A tryptophan, the only one in the target's sequence, sits on a strand of this FHA domain-containing protein from Microbacteriaceae, among aliphatic side chains and near a loop bearing two aspartates. The binder is an antibody Fv. All structures and binding effects here are model predictions, and experiments might show otherwise.

Target: MESGGSIPRLITIGAGDPDISRNHLRVAVEGDTVVVTDLHSRNGTHVVAPGKPPVKLRAGEPTPVLTGTVMDLGGGWTIQVVGE

Starting Fv: VH: QVQLVQSGAEVKKPGSSVKVSCKASGGIFSNLAISWVRQAPGQGLEWMGWINVGSGTTNYAQKFQGRVIITADESSNTAYMELNSLKSEDTAVYYCAKTPVYPIDSDYIYNLGPIDIWGQGTMVTVSS VL: DIVLTQTPLSLPVSLGDQASISCRSSQSRGGPIAIFQHHWYLQKPGQSPKLLIYKLSNRASGVPDRFSGSGSGTDFTLKISRVEAEDLGVYFCSQGTHDSSITFGAGTKLELK

Folding the sequences together gives this model.
Amino acid sequence: MESGGSIPRLITIGAGDPDISRNHLRVAVEGDTVVVTDLHSRNGTHVVAPGKPPVKLRAGEPTPVLTGTVMDLGGGWTIQVVGE
Amino acid sequence: QVQLVQSGAEVKKPGSSVKVSCKASGGIFSNLAISWVRQAPGQGLEWMGWINVGSGTTNYAQKFQGRVIITADESSNTAYMELNSLKSEDTAVYYCAKTPVYPIDSDYIYNLGPIDIWGQGTMVTVSS
Amino acid sequence: DIVLTQTPLSLPVSLGDQASISCRSSQSRGGPIAIFQHHWYLQKPGQSPKLLIYKLSNRASGVPDRFSGSGSGTDFTLKISRVEAEDLGVYFCSQGTHDSSITFGAGTKLELK
């Protein structure tokens, strides 16, 4: 087991916490772009782009997200796109 | 129910080191993750670092990198935090704390969860 | 790295008042993403901190229902619907992140007017 570190360019989030789906969200870093895909999660994934109201991702659809976007997976889990 | 009991207060001179112990009971020690958090008088909480007891994996806050050593001894169910090259600004109460670990993906990325059990704290005073 | 900005730093109240404490997170770097959970702790005078709210909105064992936590985006709020004397102390917001670290806000002292 490694201590915390950098996020891989491709990760599936949800494996270790029963409060979110076991396969909840796919995050891919494609060049300078972060692309997220909700993997048909139980609670869905809600995204809040800067200055915009929250919207729910369409399950299965890869969606590019901008720096500053916050994603709420439910179960108290939050992801923020921070950039380099 | 896990309980954490820390060693007693210490008075130290600048330039010396301190090693605070944290004895765990009421659970399986090798399954625990232990954080160390300090609080200078009248100040807020400052996370210093963490150890996964079973693997021995550690992570230290950048401010303490190179001065702090966090270890665990499974035979005595005791974690330790050693802080070297003490200065007067290191005067603080030092807490050990149980911190659940959440895997973010199957194998490699972890999030520390809420600190659910705190030790009673150990006052370390650094004065000439 | 996450920076947590907690407001106010001091919150004088009368018993029975509603109280509200804000915590805003900002990420300076460490991209491309940060993954985190948000929590609240209460430290009463002379005591160790204790977990109050975890994973945004869940009350820890023994925490009365007058405490609630919420958040949207990077803004997080702790509310106390009717302050009682036992609620006085310092409240800390906190986040644990994917790099196996923990960050605390500076604290809000809830105190009598």
């Amino acid at each position: 087991m490694e201590s915390g570190g950098s996020i891989p360019r491709l990760i599936t989030i949800g494996a270790g916490d029963p409060d979110i789906s076991r396969n909840h969200l796919r995050v891919a870093v494609e060049g300078d772009t972060v692309v997220v895909t909700d993997l048909h999660s139980r609670n869905g994934t809600h995204v809040v782009a800067p200055g915009k109201p929250p919207v729910k991702l369409r399950a299965g659809e890869p969606t590019p997200v901008l720096t500053g976007t916050v994603m709420d997976l439910g179960g108290g889990w939050t992801i923020q796109v921070v950039g380099e | 129910q896990v309980q954490l009991v820390q060693s007693g207060a210490e008075v130290k001179k600048p330039g010396s080191s301190v090693k605070v112990s944290c004895k765990a009971s009421g659970g399986i020690f090798s399954n625990l993750a232990i954080s160390w958090v300090r609080q200078a008088p009248g100040q807020g909480l400052e996370w210093m670092g963490w150890i996964n007891v079973g693997s021995g994996t550690t992570n230290y806050a950048q401010k303490f990198q190179g001065r702090v050593i966090i270890t665990a001894d499974e035979s005595s169910n005791t974690a330790y935090m050693e802080l070297n090259s003490l200065k007067s600004e290191d005067t603080a109460v030092y807490y050990c704390a149980k911190t659940p670990v959440y895997p973010i993906d199957s194998d490699y990325i972890y999030n520390l969860g809420p600190i659910d059990i705190w030790g009673q704290g150990t006052m370390v005073t650094v004065s000439s | 790295d996450i920076v947590l900005t907690q407001t106010p730093l001091s919150l004088p109240v009368s018993l029975g008042d509603q109280a509200s404490i804000s915590c805003r997170s900002s990420q300076s770097r460490g991209g491309p993403i940060a993954i985190f959970q948000h929590h609240w702790y209460l430290q009463k005078p002379g005591q160790s901190p204790k977990l109050l709210i975890y994973k945004l909105s869940n009350r820890a064992s023994g925490v009365p229902d007058r405490f609630s936590g919420s958040g949207s985006g990077t803004d997080f709020t702790l509310k106390i619907s009717r302050v009682e004397a036992e609620d006085l102390g310092v409240y800390f917001c906190s986040q644990g992140t994917h790099d196996s670290s923990i960050t605390f806000g500076a604290g809000t002292k809830l105190e009598l007017k």

Numbering runs sequentially along each chain. Binder residues are marked HC (heavy chain) or LC (light chain), and unmarked residues belong to the target. Each design alters the parent, the best design so far.

At the start, CDR-L1 runs along the target from Thr78 to Gly83, making backbone hydrogen bonds. CDR-H3 lies against Ile11, Ile13 and the tryptophan, Trp77, while LC Lys55 in CDR-L2 forms salt bridges with Asp17 and Asp19.

What happens with HC S106N and LC I33A? The design comes out behind in the prediction. LC Ile33 nestles among Ile7, Val27, Ile79 and Val81, which alanine only grazes. HC Ser106 brushes Ala15, and asparagine finds no lasting partner. Underfilling a hydrophobic patch is the likelier cost, though the changes are not tested apart.

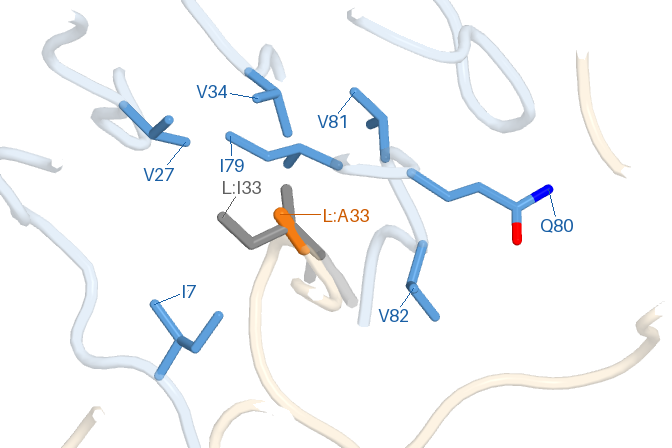
LC I33A near Ile7, Val27, Ile79 and Val81, with the old side chain gray, the new one orange and target residues blue. Throughout, dashed lines are the polar contacts of just the one model drawn; a bond that most other predictions lack is treated as absent in the text.

How do LC G30W and LC S100I fare? They bring a predicted loss. LC Gly30 lightly touches Val82, whereas tryptophan rests on Ile11 and the pose shifts. LC Arg29 gains contact with Val82 and Gly83, but HC Ile104 leaves Ile13 and Trp77. LC position 100, in CDR-L3, stays unengaged. The bulky ring may win its contact at the expense of better ones.

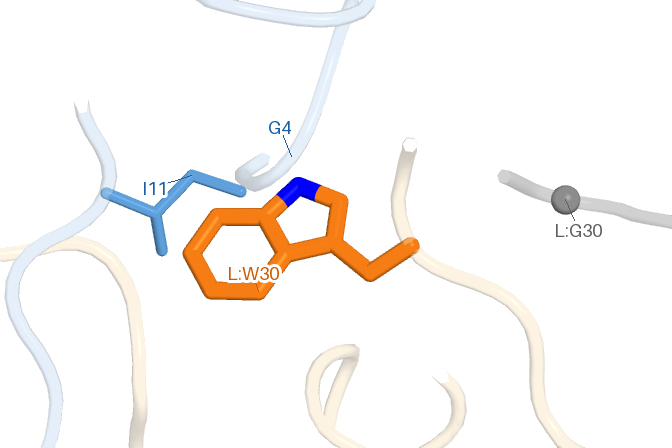
LC G30W with Gly4 and Ile11, the old binder laid onto the new pose.

What follows from HC Y110V with LC K55H? The predicted loss is large. The complex cannot be placed reliably, so only the old contacts offer clues. HC Tyr110 has no stable partner on the target, but LC Lys55 pairs with Asp17 and Asp19. Shorter, mostly neutral histidine would probably be a poor substitute, although the tyrosine could also be supporting CDR-H3.

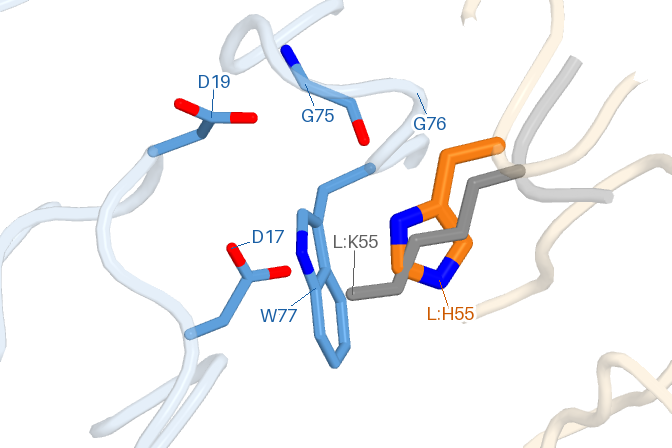
LC K55H with Asp17, Asp19 and Trp77.

Where do HC Y110F and LC G30A leave the design? It falls behind in the prediction. Phenylalanine reaches Ile7, where tyrosine made no persistent contact, and HC Ile104 adds Ile11. Alanine skims Val82 as glycine did. These contacts do not explain the loss; perhaps the hydroxyl or the glycine's flexibility helps shape a loop.

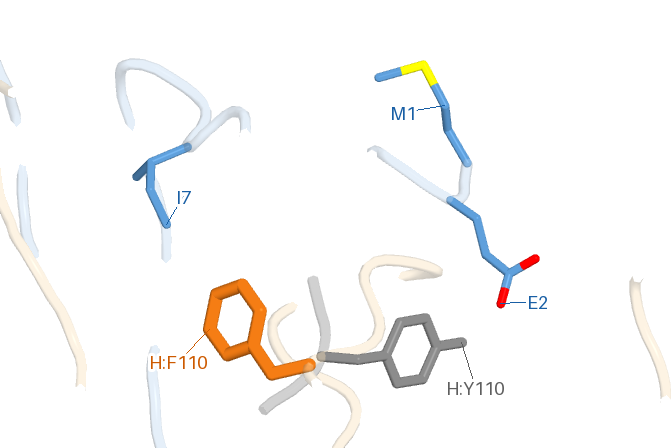
HC Y110F with Met1, Glu2 and Ile7.

What about HC D107E and HC N111V, both in CDR-H3? This pair yields a predicted gain and is carried forward in the new parent. Neither acid at HC position 107 holds onto the target. At HC position 111, valine lies against Trp77 as asparagine did. A nonpolar side chain plausibly suits the indole ring better than an amide, but neither change can take the credit alone.

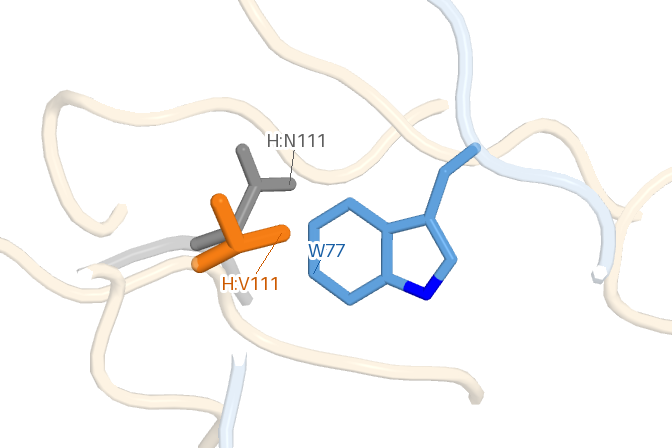
HC N111V beside Trp77.

What is the effect of HC D105N with LC R29L? The design comes out ahead in the prediction, and both changes are kept. Asparagine keeps the aspartate's contact with Ile11 without putting a charge against it. Leucine brushes Val82 and Gly83, where arginine had no regular contact. Neutral residues may suit these surfaces well enough to offset HC Ile109 leaving Pro8 and LC Gln27 leaving Val82.

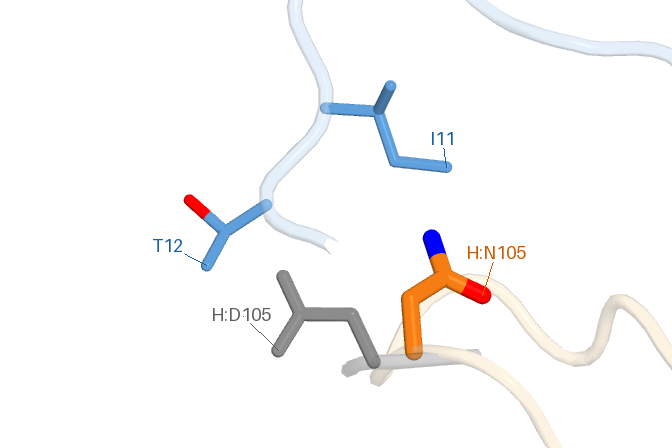
HC D105N near Ile11 and Thr12.

How does the prediction treat HC Y108R with LC H38L? It puts them far behind the parent, with no trustworthy pose. In the parent, HC Tyr108 leans on Glu2 and LC His38 just reaches Gly76. Arginine might seem a natural partner for glutamate, but nothing shows such a pair forming. Losing the aromatic ring or placing a nonpolar residue at LC position 38 could each be responsible.

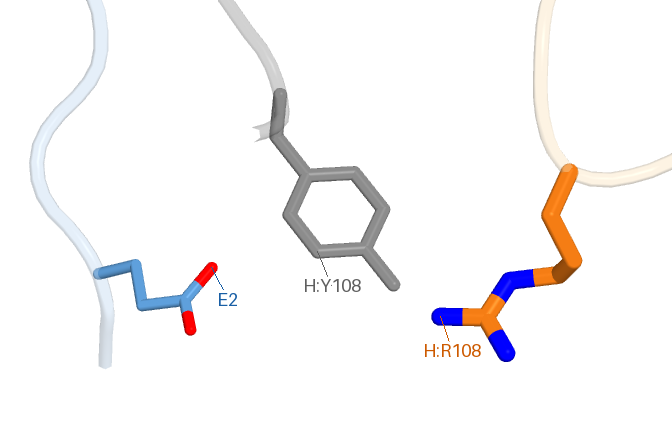
HC Y108R near Glu2, with the variant laid onto the parent's pose.

What comes of LC I33M and LC F36N, both in CDR-L1? A large predicted loss results, and the binding pose is unresolved. In the parent, LC Ile33 fits against Ile7, Val27 and Ile79, while LC Phe36 covers Thr78 and bonds to its backbone. Methionine is more flexible than isoleucine, and asparagine is small and polar. Both branched residues and aromatics favor extended strands, so replacing them together may undo the loop's pairing with the target.

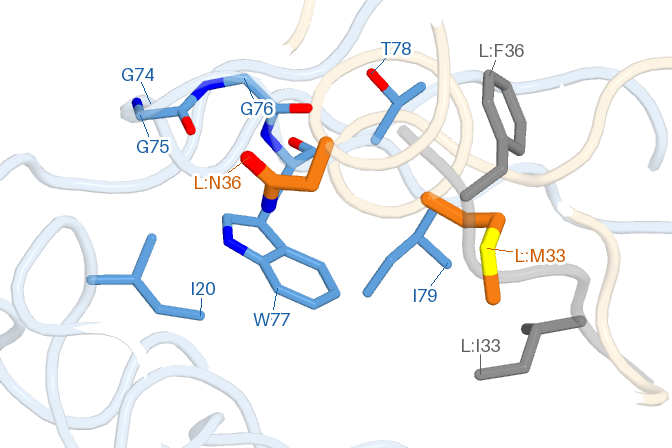
LC I33M and LC F36N with Trp77, Thr78 and Ile79, the variant laid onto the parent's pose.

How does HC I104L do alongside LC A34Q? It lands far behind in the prediction. Leucine still meets Trp77 but lacks isoleucine's backbone hydrogen bond to Gly14, and neighboring HC Pro103 loses its bond to Gly16. Glutamine keeps alanine's backbone bond to Gln80 and adds contact with Val82. Moving the side-chain branch may unsettle CDR-H3, though the larger glutamine could also strain CDR-L1.

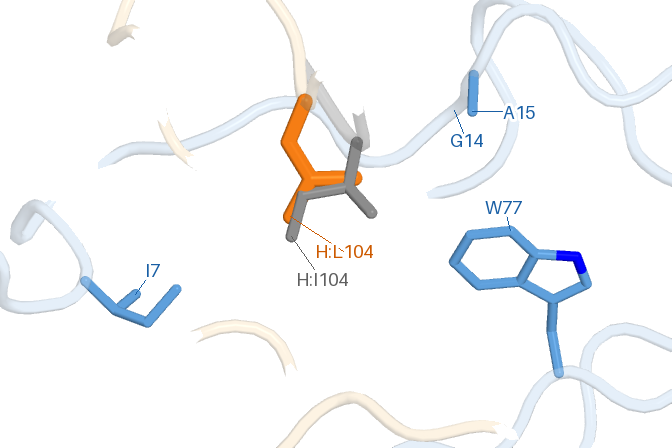
HC I104L with Ile7, Gly14, Ala15 and Trp77.

What does LC H38R do by itself? It gives a predicted gain and joins the parent. Histidine only grazed Gly76, while the longer arginine hydrogen-bonds to Thr78. LC Gln27 regains Val82 and LC Ile33 adds Gln80, although HC Pro103 loses its backbone bond to Gly16. The gain belongs to this lone change, probably because a long donor can reach the strand that CDR-L1 follows.

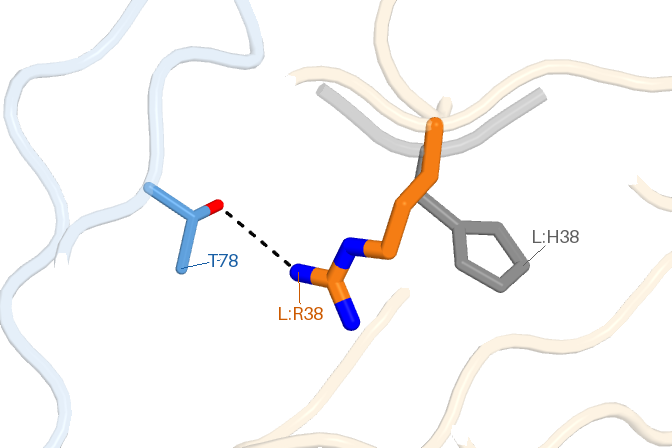
LC H38R beside Thr78.

What happens when HC I109T accompanies LC P32Q? The outcome is a predicted loss. Threonine gives up isoleucine's contact with Ile7. Glutamine keeps proline's contact with Val29 and backbone bond to Val82, but loses Ile7 and the bond to Gly83. LC Ile33 also leaves Ile7. A new salt bridge from HC Glu107 to Arg9 apparently cannot make up for the lost hydrophobic cover.

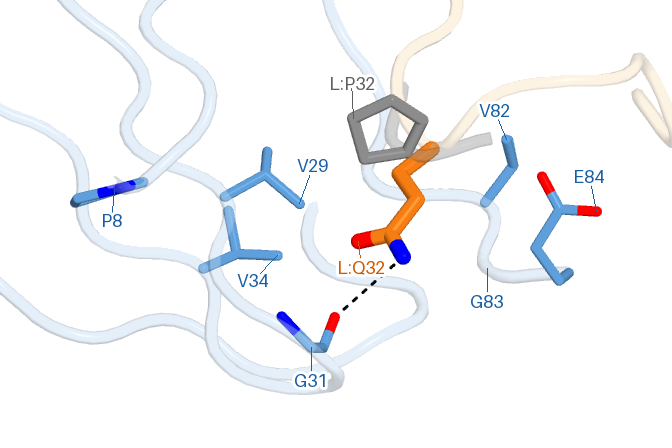
LC P32Q near Pro8, Val29, Val82 and Gly83.

And LC Q37E on its own? The predicted loss is large. Glutamate lies against Trp77 as glutamine did, and even hydrogen-bonds to it, but brings a negative charge close to Asp17. LC Lys55 loses its close packing with Asp19, and LC Ile33 slips from Gln80 and Val81. Since the two side chains are nearly the same shape, charge repulsion is the likely cause.

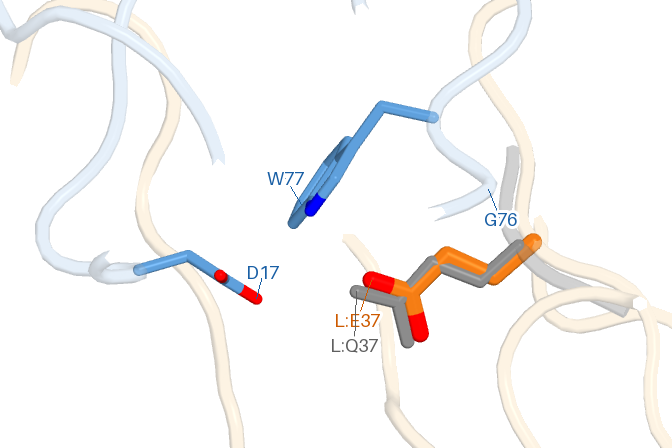
LC Q37E with Asp17, Gly76 and Trp77.

How does HC I104L fare with LC P32V? The design comes out behind in the prediction. Leucine keeps Trp77 but loses Ile13, which isoleucine touches in this parent. Valine preserves proline's contact with Val29 and its backbone bonds to Val82 and Gly83, while trading Ile7 for Val34. Either a poorer fit in CDR-H3 or the loss of proline's rigidity could explain the result.

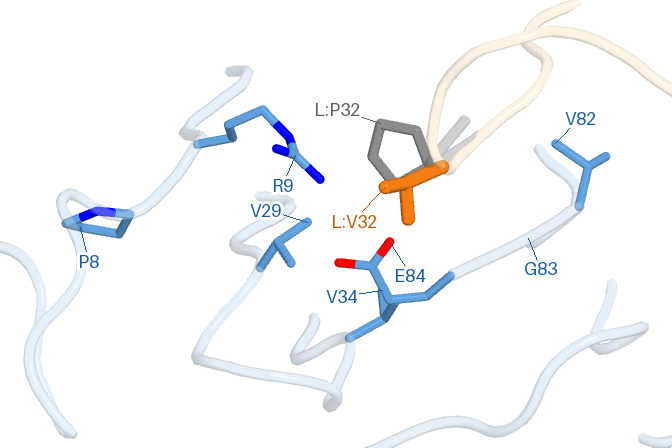
LC P32V near Val29, Val34, Val82 and Gly83.

What if HC I104L is paired with LC F36H? The prediction puts this design far behind. Leucine now leaves Ile13 and only skims Gly14, Ala15 and Trp77. Histidine retains phenylalanine's hold on Thr78 and adds a hydrogen bond there, but loses Gln80, and LC Arg38 no longer bonds to Thr78. The new bond may merely displace an existing one while packing weakens in both loops.

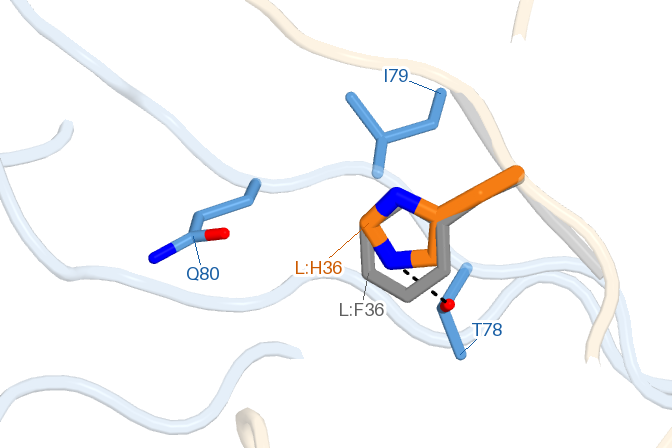
LC F36H with Thr78, Ile79 and Gln80.

What results from HC Y102L with LC P32S? They produce a large predicted loss. Tyrosine spans Asp17 and Trp77, whereas leucine meets only Trp77. Serine keeps Val29 and the backbone bond to Val82 but, like glutamine earlier, loses Ile7 and the bond to Gly83. LC Ile35 also leaves Trp77. Both ends of the interface seem to loosen, and the blame cannot be divided.

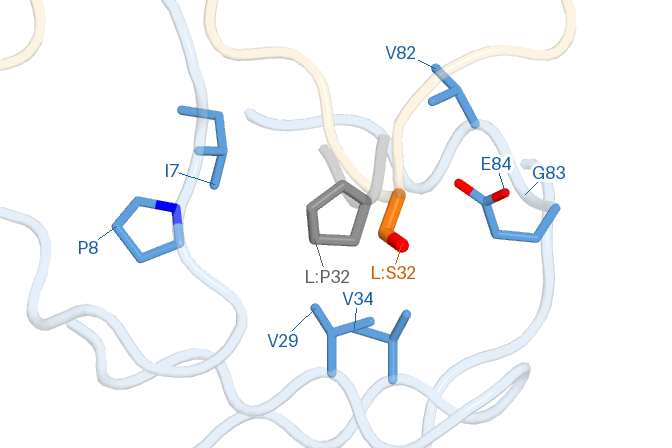
LC P32S near Ile7, Val29, Val82 and Gly83.

The best design overall is the one formed when LC H38R joins HC D105N, HC D107E, HC N111V and LC R29L. It comes out far ahead of the start in the prediction, with a confidently modelled interface.

Final Fv: VH: QVQLVQSGAEVKKPGSSVKVSCKASGGIFSNLAISWVRQAPGQGLEWMGWINVGSGTTNYAQKFQGRVIITADESSNTAYMELNSLKSEDTAVYYCAKTPVYPINSEYIYVLGPIDIWGQGTMVTVSS VL: DIVLTQTPLSLPVSLGDQASISCRSSQSLGGPIAIFQRHWYLQKPGQSPKLLIYKLSNRASGVPDRFSGSGSGTDFTLKISRVEAEDLGVYFCSQGTHDSSITFGAGTKLELK

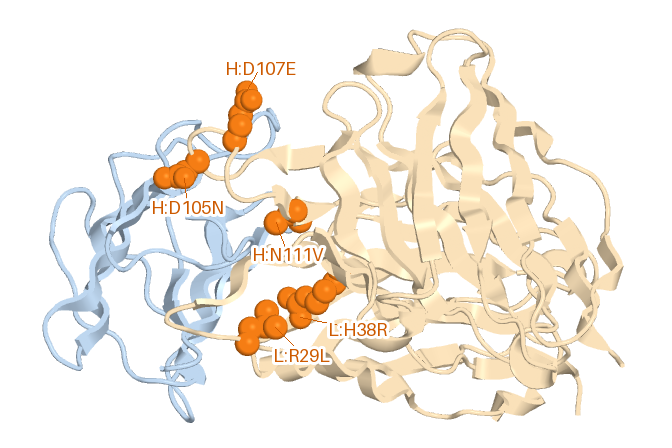
The whole final complex, with the target pale blue, the binder pale orange and side chains that differ from the start as orange spheres.

Against this target, the predictions favor a CDR-L1 that pairs its backbone with Thr78, Gln80, Val82 and Gly83. Its side chains do best as a rigid LC Pro32 against Ile7 and Val29, a branched LC Ile33 filling the patch around Val27, Ile79 and Val81, and an aromatic LC Phe36 over Thr78 and Gln80. LC Arg38 supplies a long hydrogen-bond donor to Thr78.

Around Trp77, the favored residues are largely nonpolar: HC Tyr102, HC Ile104, HC Val111 and LC Ile35, with both isoleucines also reaching Ile13. HC Ile109 helps cover Ile7. Near Asp17 and Asp19, the predictions prefer a positive LC Lys55 and a neutral LC Gln37.

The clearest thing to avoid is a negative charge at LC position 37. Designs also lose in the prediction whenever they replace LC Gly30, LC Pro32, LC Ile33 or LC Phe36, or put leucine at HC position 104, though those changes always come in pairs and their individual costs are uncertain. An added contact is a poor bargain in these predictions when it disturbs the existing packing or brings like charges together.